# Redesigning an antibody against a Methylibium OmpA family protein

The target is a proteobacterial sortase system OmpA family protein from unclassified Methylibium.

Target sequence: MVKGVAAGKKAVISGYHDATGDPDKNVELAKQRALAVRDALKAAGVAEDKIELKKPEQLNAGDAAEARRVEVKLE

Starting antibody Fv, numbered sequentially along each chain: VH: QVKLQQSGAEFVKAGASVKLSCKTSGYTFTDLSIHWVKQSPGQGLEWIGEIFSLNSFTNYNQKFKGKATLTVDKSSSTAYMHLNSLTSEDSAVYYCTSERNGKDSWGQGTTVTVSS VL: DIELTQSPLSLPVSLGDQASISCTSSQSLLDSNGKSYLHWYLQKPGQSPKLLIYTASNRASGVPDRFSGSGSGTDFTLKISRVEAADLGIYFCSQDYFWPSTFGGGTKLEIK

This is the structural model for those sequences.
């Protein structure tokens, strides 16, 4: 992760949530998970202008644990 | 439908602080995320940050970290924004907003006027 | 931060005219589910902004069908088929796909 940023790439953080429950609450919880990852990247020395957060998306996949995750990609 | 009632206009000197309030009604407060937006004279709109009322989790626009502090009081269903170390650049109308199921509610705005 | 560029900045019209306002995003606002997180607001004189269109093309509750939104990804358009006096004011586009949320600079719809 830190290596990719040192090579000039951005860390793009995407939160996800499942289709069950209150959709507005699900989005807020997914935001909080994604922001915790951002804070961890900042603590590891990633500059804030190299971190990009996206609005959490609903996954239509069946496994709820798989749907409640944060992905970090180098782009 | 969420209703948002904001506190009255503020006329303050540079260097002072103000605390703006946003009282909510018409929906369960702990389910709300309250956003704050600045509208400067002759300029566009700027998102300041948000606070999730249930757990007070905050998310700030980096531009406003150190300037704005967001809090909530669950017992009064009220969100607050504290602005510190005011300068003339902080003179603006400040809105609170909340969004549910594609429905958007804005407070009426609070004008902050900072004199030197 | 995502830049939203609105055009035109001022749009003088006669009542009954068709009006068209564009908003261009510096990055795509399209998610993997096919939603574009571009929204339109109207701010009438002395009032707070009010939501007109959400996710590019969906009218908010109570918004007349003479308002329509179109576009996807980076290029978006708001159209008003017949302008009424109640439609005058400043129109803003906004995005909440990338953090932080950002707004366009506004388009003033006014009488010729």

Every structure and outcome here is predicted, and nothing has been measured.

## Design 1: VH N59→M and VL D31→N/D96→E

VH N59 rests against target L35, VL D31 sits beside the like-charged target E57, and VL D96 forms a salt bridge with target K55. If the budget covers only designs that improve binding, does this one qualify?

Result: It doesn't; predicted binding falls sharply. No reliable structure emerges to explain why. The starting design remains the baseline.

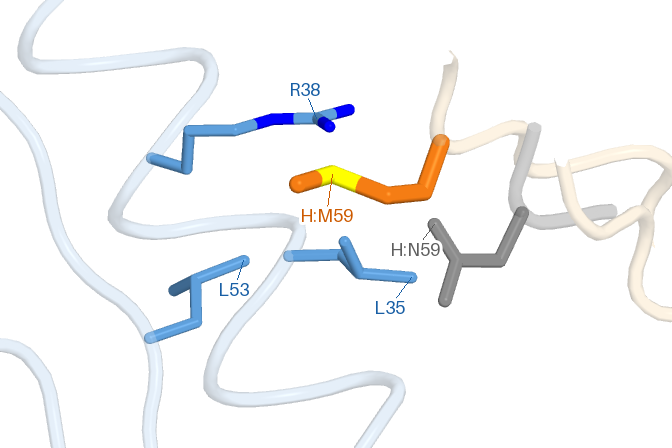
VH N59→M near target L35, R38 and L53, with the old side chain gray, the new one orange and target residues blue. Only one of the repeated predictions is pictured each time, with dashes for its possible hydrogen bonds; only those that persist from model to model count as bonds in the text.

## Design 2: VH F57→E/E99→L and VL N33→D/Y97→T

VH F57 touches target Q32 and L35, while VH E99 has no steady contact. VL N33 hydrogen-bonds to the target Q58 backbone, and VL Y97 engages target K54, K55 and E57. Is the effect on affinity positive, negative or null?

Result: Strongly negative, by prediction. The new contacts are uncertain, but losing two aromatic rings may strip away useful packing.

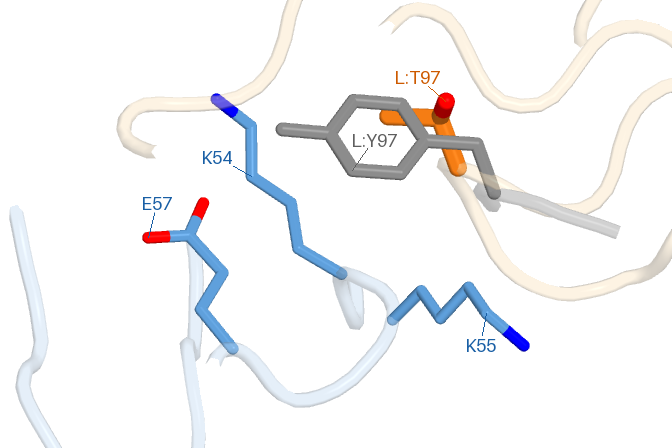
VL Y97→T with target K54, K55 and E57.

## Design 3: VL S32→K/F98→E

VL S32 hydrogen-bonds to target E57, and VL F98 lies against target E52 and K54. Is it true that these substitutions would impair recognition?

Result: True, recognition is predicted to suffer. The complex cannot be modelled confidently, though a glutamate near target E52 could be repelled.

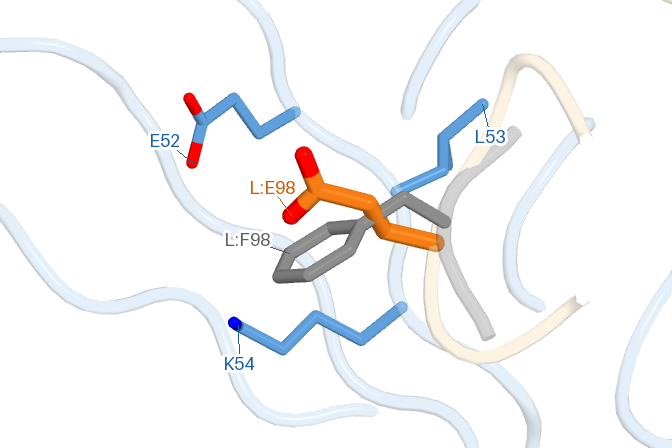
VL F98→E with target E52, L53 and K54.

## Design 4: VH F52→Y/N101→G

VH F52 leans on target E28, and VH N101 makes a backbone hydrogen bond to target D24. Would you expect this pair to destabilise the complex?

Result: No, predicted stability stays about the same, and the baseline stands. Both contacts survive, plausibly because tyrosine keeps the ring and a backbone bond needs no side chain. VH K65 gains a salt bridge to target E48, while VH S33 loses its hydrogen bond to target E28.

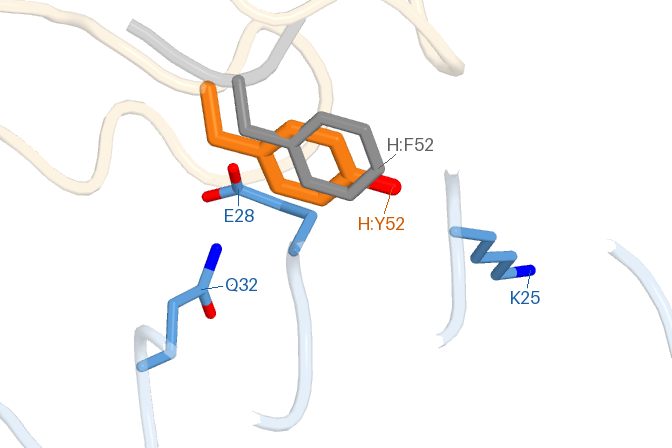
VH F52→Y with target K25, E28 and Q32.

## Design 5: VH S33→N/F52→M and VL D96→S/Y97→P

VH S33 and F52 both contact target E28. VL D96 pairs with target K55, whose backbone hydrogen-bonds to that of VL Y97. Will the target be bound less tightly?

Result: Yes, less tightly, in the prediction. The binding geometry is unresolved, but proline lacks an amide hydrogen and could disrupt the backbone pairing.

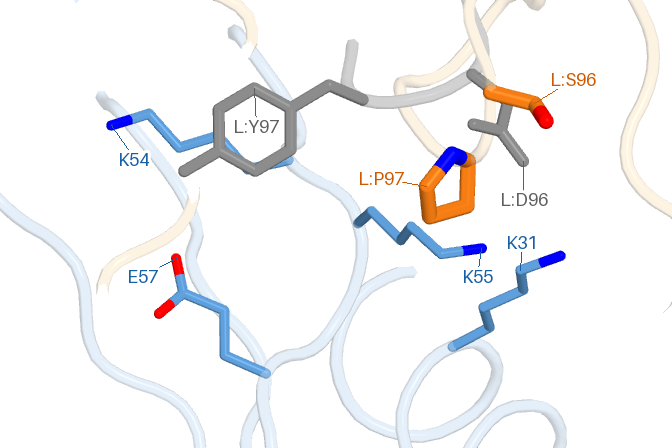
VL D96→S/Y97→P laid onto the baseline's pose, with target K31, K54, K55 and E57.

## Design 6: VH N55→S/N101→Y and VL Y97→D

VH N55, VH N101 and VL Y97 hydrogen-bond to target Q32, D24 and E57, respectively. What is the expected affinity change?

Result: A predicted decrease. Without a dependable structure, repulsion between the new aspartate and target E57 is only a guess.

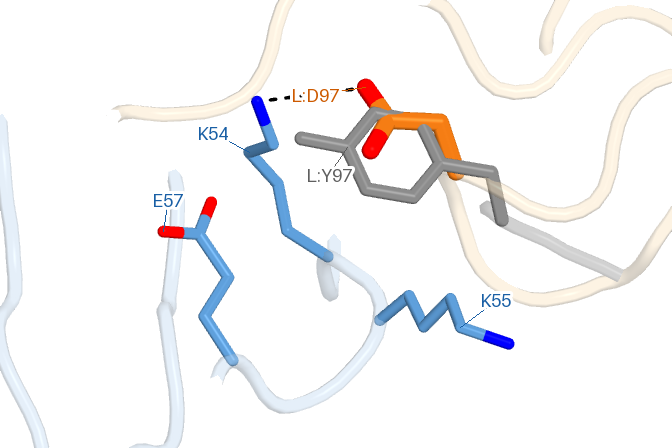
VL Y97→D with target K54, K55 and E57.

## Design 7: VL Y37→S/W99→M

VL Y37 presses against target K55. VL W99, in CDR-L3, meets target L53 through packing and a backbone hydrogen bond. Does this design earn a place in a budget reserved for better binders?

Result: It does; predicted binding goes up, and both substitutions enter the baseline. VL M99 keeps both contacts with target L53, while VL S37 only grazes target K55. Flexible methionine may fit better than bulky tryptophan, though neither substitution is tested alone.

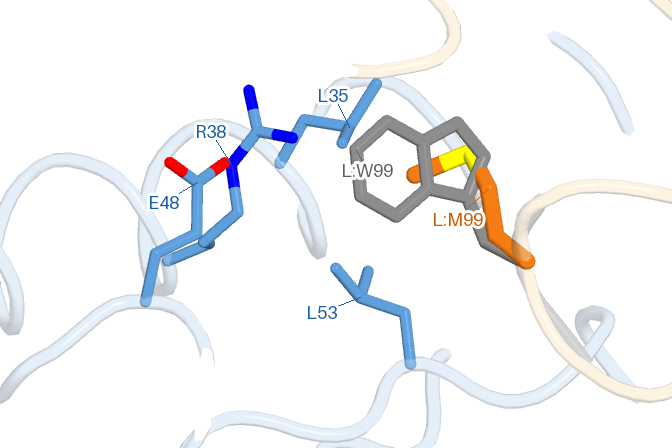
VL W99→M with target L35, R38, E48 and L53.

## Design 8: VH F57→L/N59→R/R100→Y and VL Y97→F

VH F57 and N59 touch target L35, VH R100 forms salt bridges with target D22 and D24, and VL Y97 hydrogen-bonds to target E57. Is the effect on affinity positive, negative or null?

Result: Negative, by a large predicted margin. The antibody cannot be placed reliably, but losing the arginine's salt bridges and the tyrosine's hydroxyl may contribute.

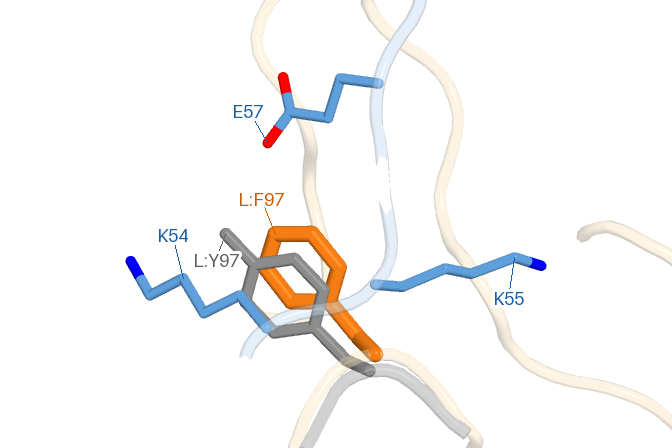
VL Y97→F with target K54, K55 and E57.

## Design 9: VL D96→S/Y97→R/P100→K

In CDR-L3, VL D96 pairs with target K55, VL Y97 contacts target K54, K55 and E57, and VL P100 has no lasting contact. Suppose someone claims these substitutions impair recognition. True?

Result: Not true; predicted recognition improves greatly, and all three join the baseline. VL R97 keeps the backbone pairing and forms a salt bridge with target E57, which may outweigh its closeness to the positive target K54.

VL S96 hardly reaches target K55, but VH E99 now pairs with that lysine. VL M99 gains packing against target K31 and L35, VH R100 loses its bridge to target D22, and VL K100 finds no steady partner. The credit belongs to the set.

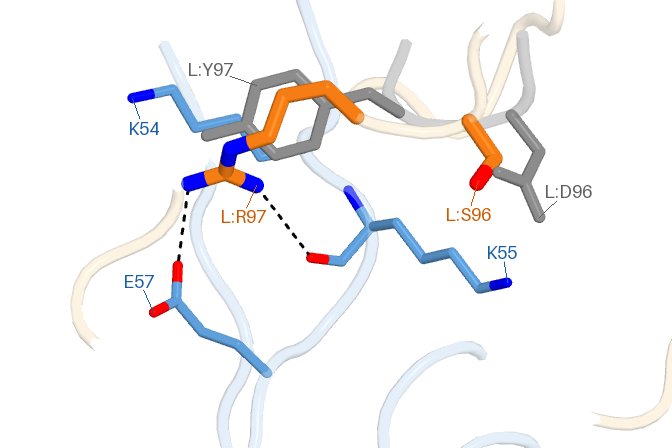
VL D96→S/Y97→R with target K54, K55 and E57.

## Design 10: VH D31→N and VL D31→E

VH D31 forms a salt bridge with target K25, while VL D31 lies against target E57. Would you expect these substitutions to destabilise the complex?

Result: Yes, the modelled complex is less stable. VH N31 trades the salt bridge for a hydrogen bond to target D22. VL E31 loses its packing yet stays near the like-charged target E57. Either change could be costly.

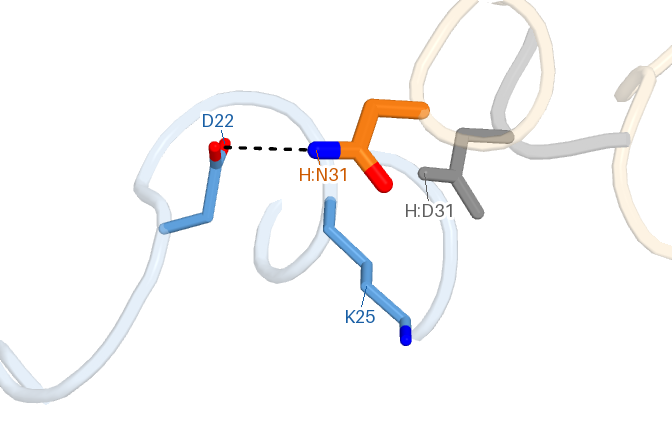
VH D31→N with target D22 and K25.

## Design 11: VH E99→T and VL R97→Y/F98→L/M99→W

VH E99 bridges target K31 and K55, and VL R97 pairs with target E57. VL F98 touches target E52 and K54, while VL M99 nestles among target K31, L35, L53, K55 and P56. Will the target be held less tightly?

Result: Yes, far less tightly, by prediction. VH T99 has no stable contact, VL Y97 misses target E57, VL L98 leaves target K54, and VL W99 loses target K55 and P56. The vanished salt bridges are a likely cause.

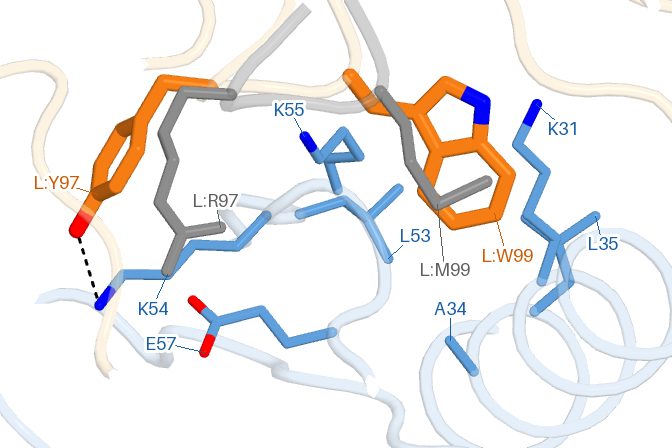
VL R97→Y/M99→W with target K31, L35, L53, K54, K55 and E57.

## Design 12: VH E99→T/R100→E and VL D31→L

In CDR-H3, VH E99 pairs with target K31 and K55, and VH R100 with target D24. VL D31 borders target E57. What affinity change should we expect?

Result: A large predicted decrease. No trustworthy arrangement emerges, but removing one charge and reversing its neighbour probably spoils the loop's match to the target.

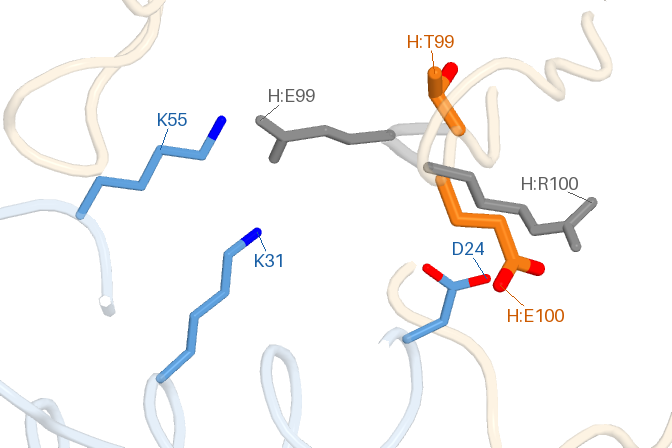
VH E99→T/R100→E with target D24, K31 and K55.

## Design 13: VH F57→W and VL K35→Y/F98→L/S101→Q

VH F57 rests on target L35, and VL F98 on target E52 and K54. VL K35 and S101 make no consistent contact. With funds only for improved binding, does this design qualify?

Result: It qualifies; computed binding rises, and all four substitutions enter the baseline. VH W57 lies against Q32 and A36 on a target helix, VL L98 keeps its predecessor's contacts, and VL Y35 and Q101 still lack steady partners. The larger ring may suit the helix, though its contribution is not isolated.

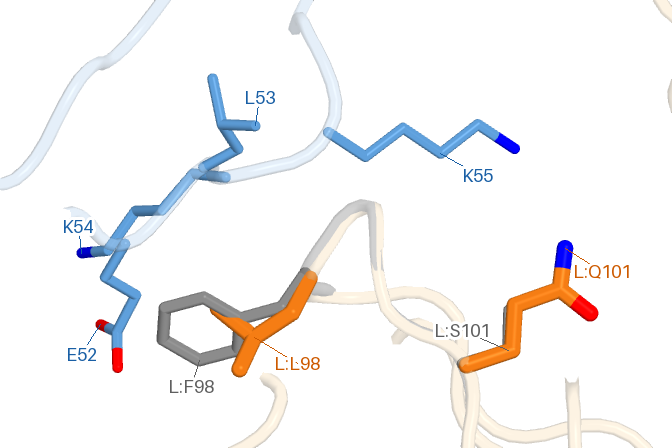
VL F98→L/S101→Q with target E52, L53, K54 and K55.

## Design 14: VH W57→I/E99→T and VL S96→D

VH W57 covers target Q32 and A36, VH E99 bridges target K31 and K55, and VL S96 just brushes target K55. Is the effect on affinity positive, negative or null?

Result: Negative, as predicted. VH I57 shifts to target L35, and VH T99 loses both salt bridges. VL D96 regains its bridge to target K55, apparently too little to compensate. The VH R100 bridge to target D24 and the VL M99 backbone bond to target L53 also disappear.

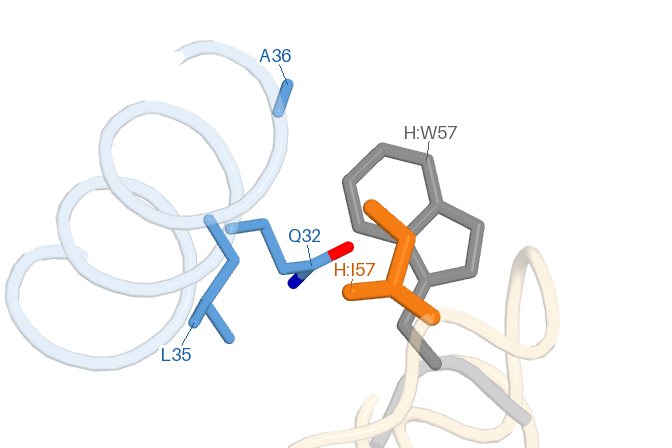
VH W57→I with target Q32, L35 and A36.

## Design 15: VH E99→L/N101→K and VL M99→V

VH E99 pairs with target K31 and K55, VH N101 bonds to target D24, and VL M99 spans the patch around target L53. Is it true that replacing them this way would impair recognition?

Result: True, predicted recognition is severely impaired. VH L99 loses the salt bridges, VH K101 scarcely reaches target D24, and VL V99 contacts only target L53. Lost charge pairing and valine's shorter reach probably both matter.

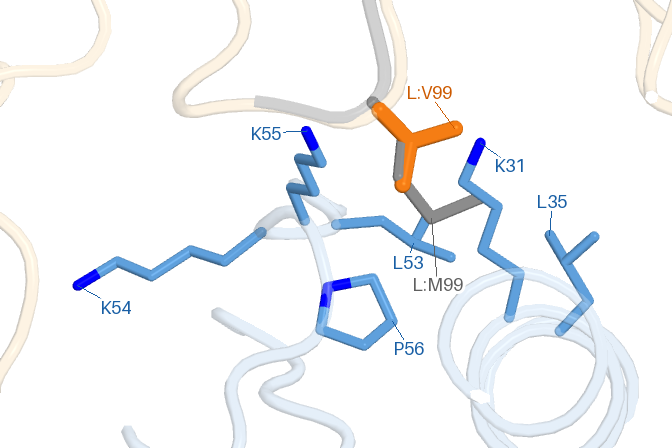
VL M99→V with target K31, L35, L53, K54, K55 and P56.

## What this target wants

Design 13 is the best overall, with far better predicted binding than the start. It carries VH F57→W and VL K35→Y/Y37→S/D96→S/Y97→R/F98→L/W99→M/P100→K/S101→Q.

Final sequence: VH: QVKLQQSGAEFVKAGASVKLSCKTSGYTFTDLSIHWVKQSPGQGLEWIGEIFSLNSWTNYNQKFKGKATLTVDKSSSTAYMHLNSLTSEDSAVYYCTSERNGKDSWGQGTTVTVSS VL: DIELTQSPLSLPVSLGDQASISCTSSQSLLDSNGYSSLHWYLQKPGQSPKLLIYTASNRASGVPDRFSGSGSGTDFTLKISRVEAADLGIYFCSQSRLMKQTFGGGTKLEIK

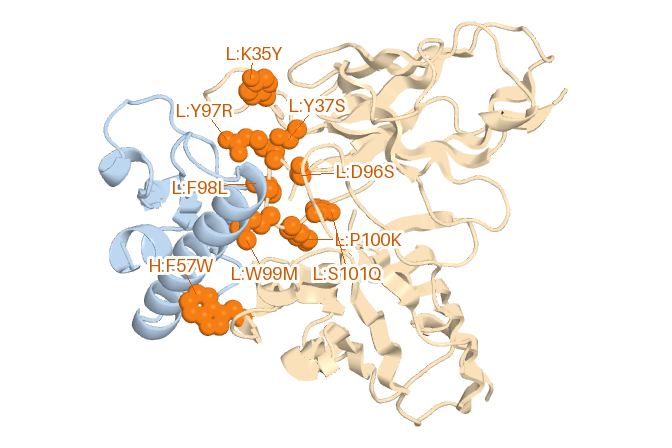
The final complex, with the target pale blue, the binder pale orange and side chains that differ from the start as orange spheres.

Because substitutions always come in groups, preferences at single positions are inferences. In CDR-L3, the predictions favor backbone pairing with target L53 and K55, arginine at VL 97 to meet target E57, and a long, flexible methionine at VL 99. A hydrophobic residue at VL 98 and a small serine at VL 96 accompany them.

In VH, they favor aromatic rings at 52 and 57 against the helix around target Q32. They also favor complementary charges: VH D31 for target K25, VH E99 for target K31 and K55, and VH R100 for target D24.

The predictions argue against removing those charges, shortening VL M99, placing proline at VL 97, or adding acidic side chains at VL 97 and 98, near target E57 and E52.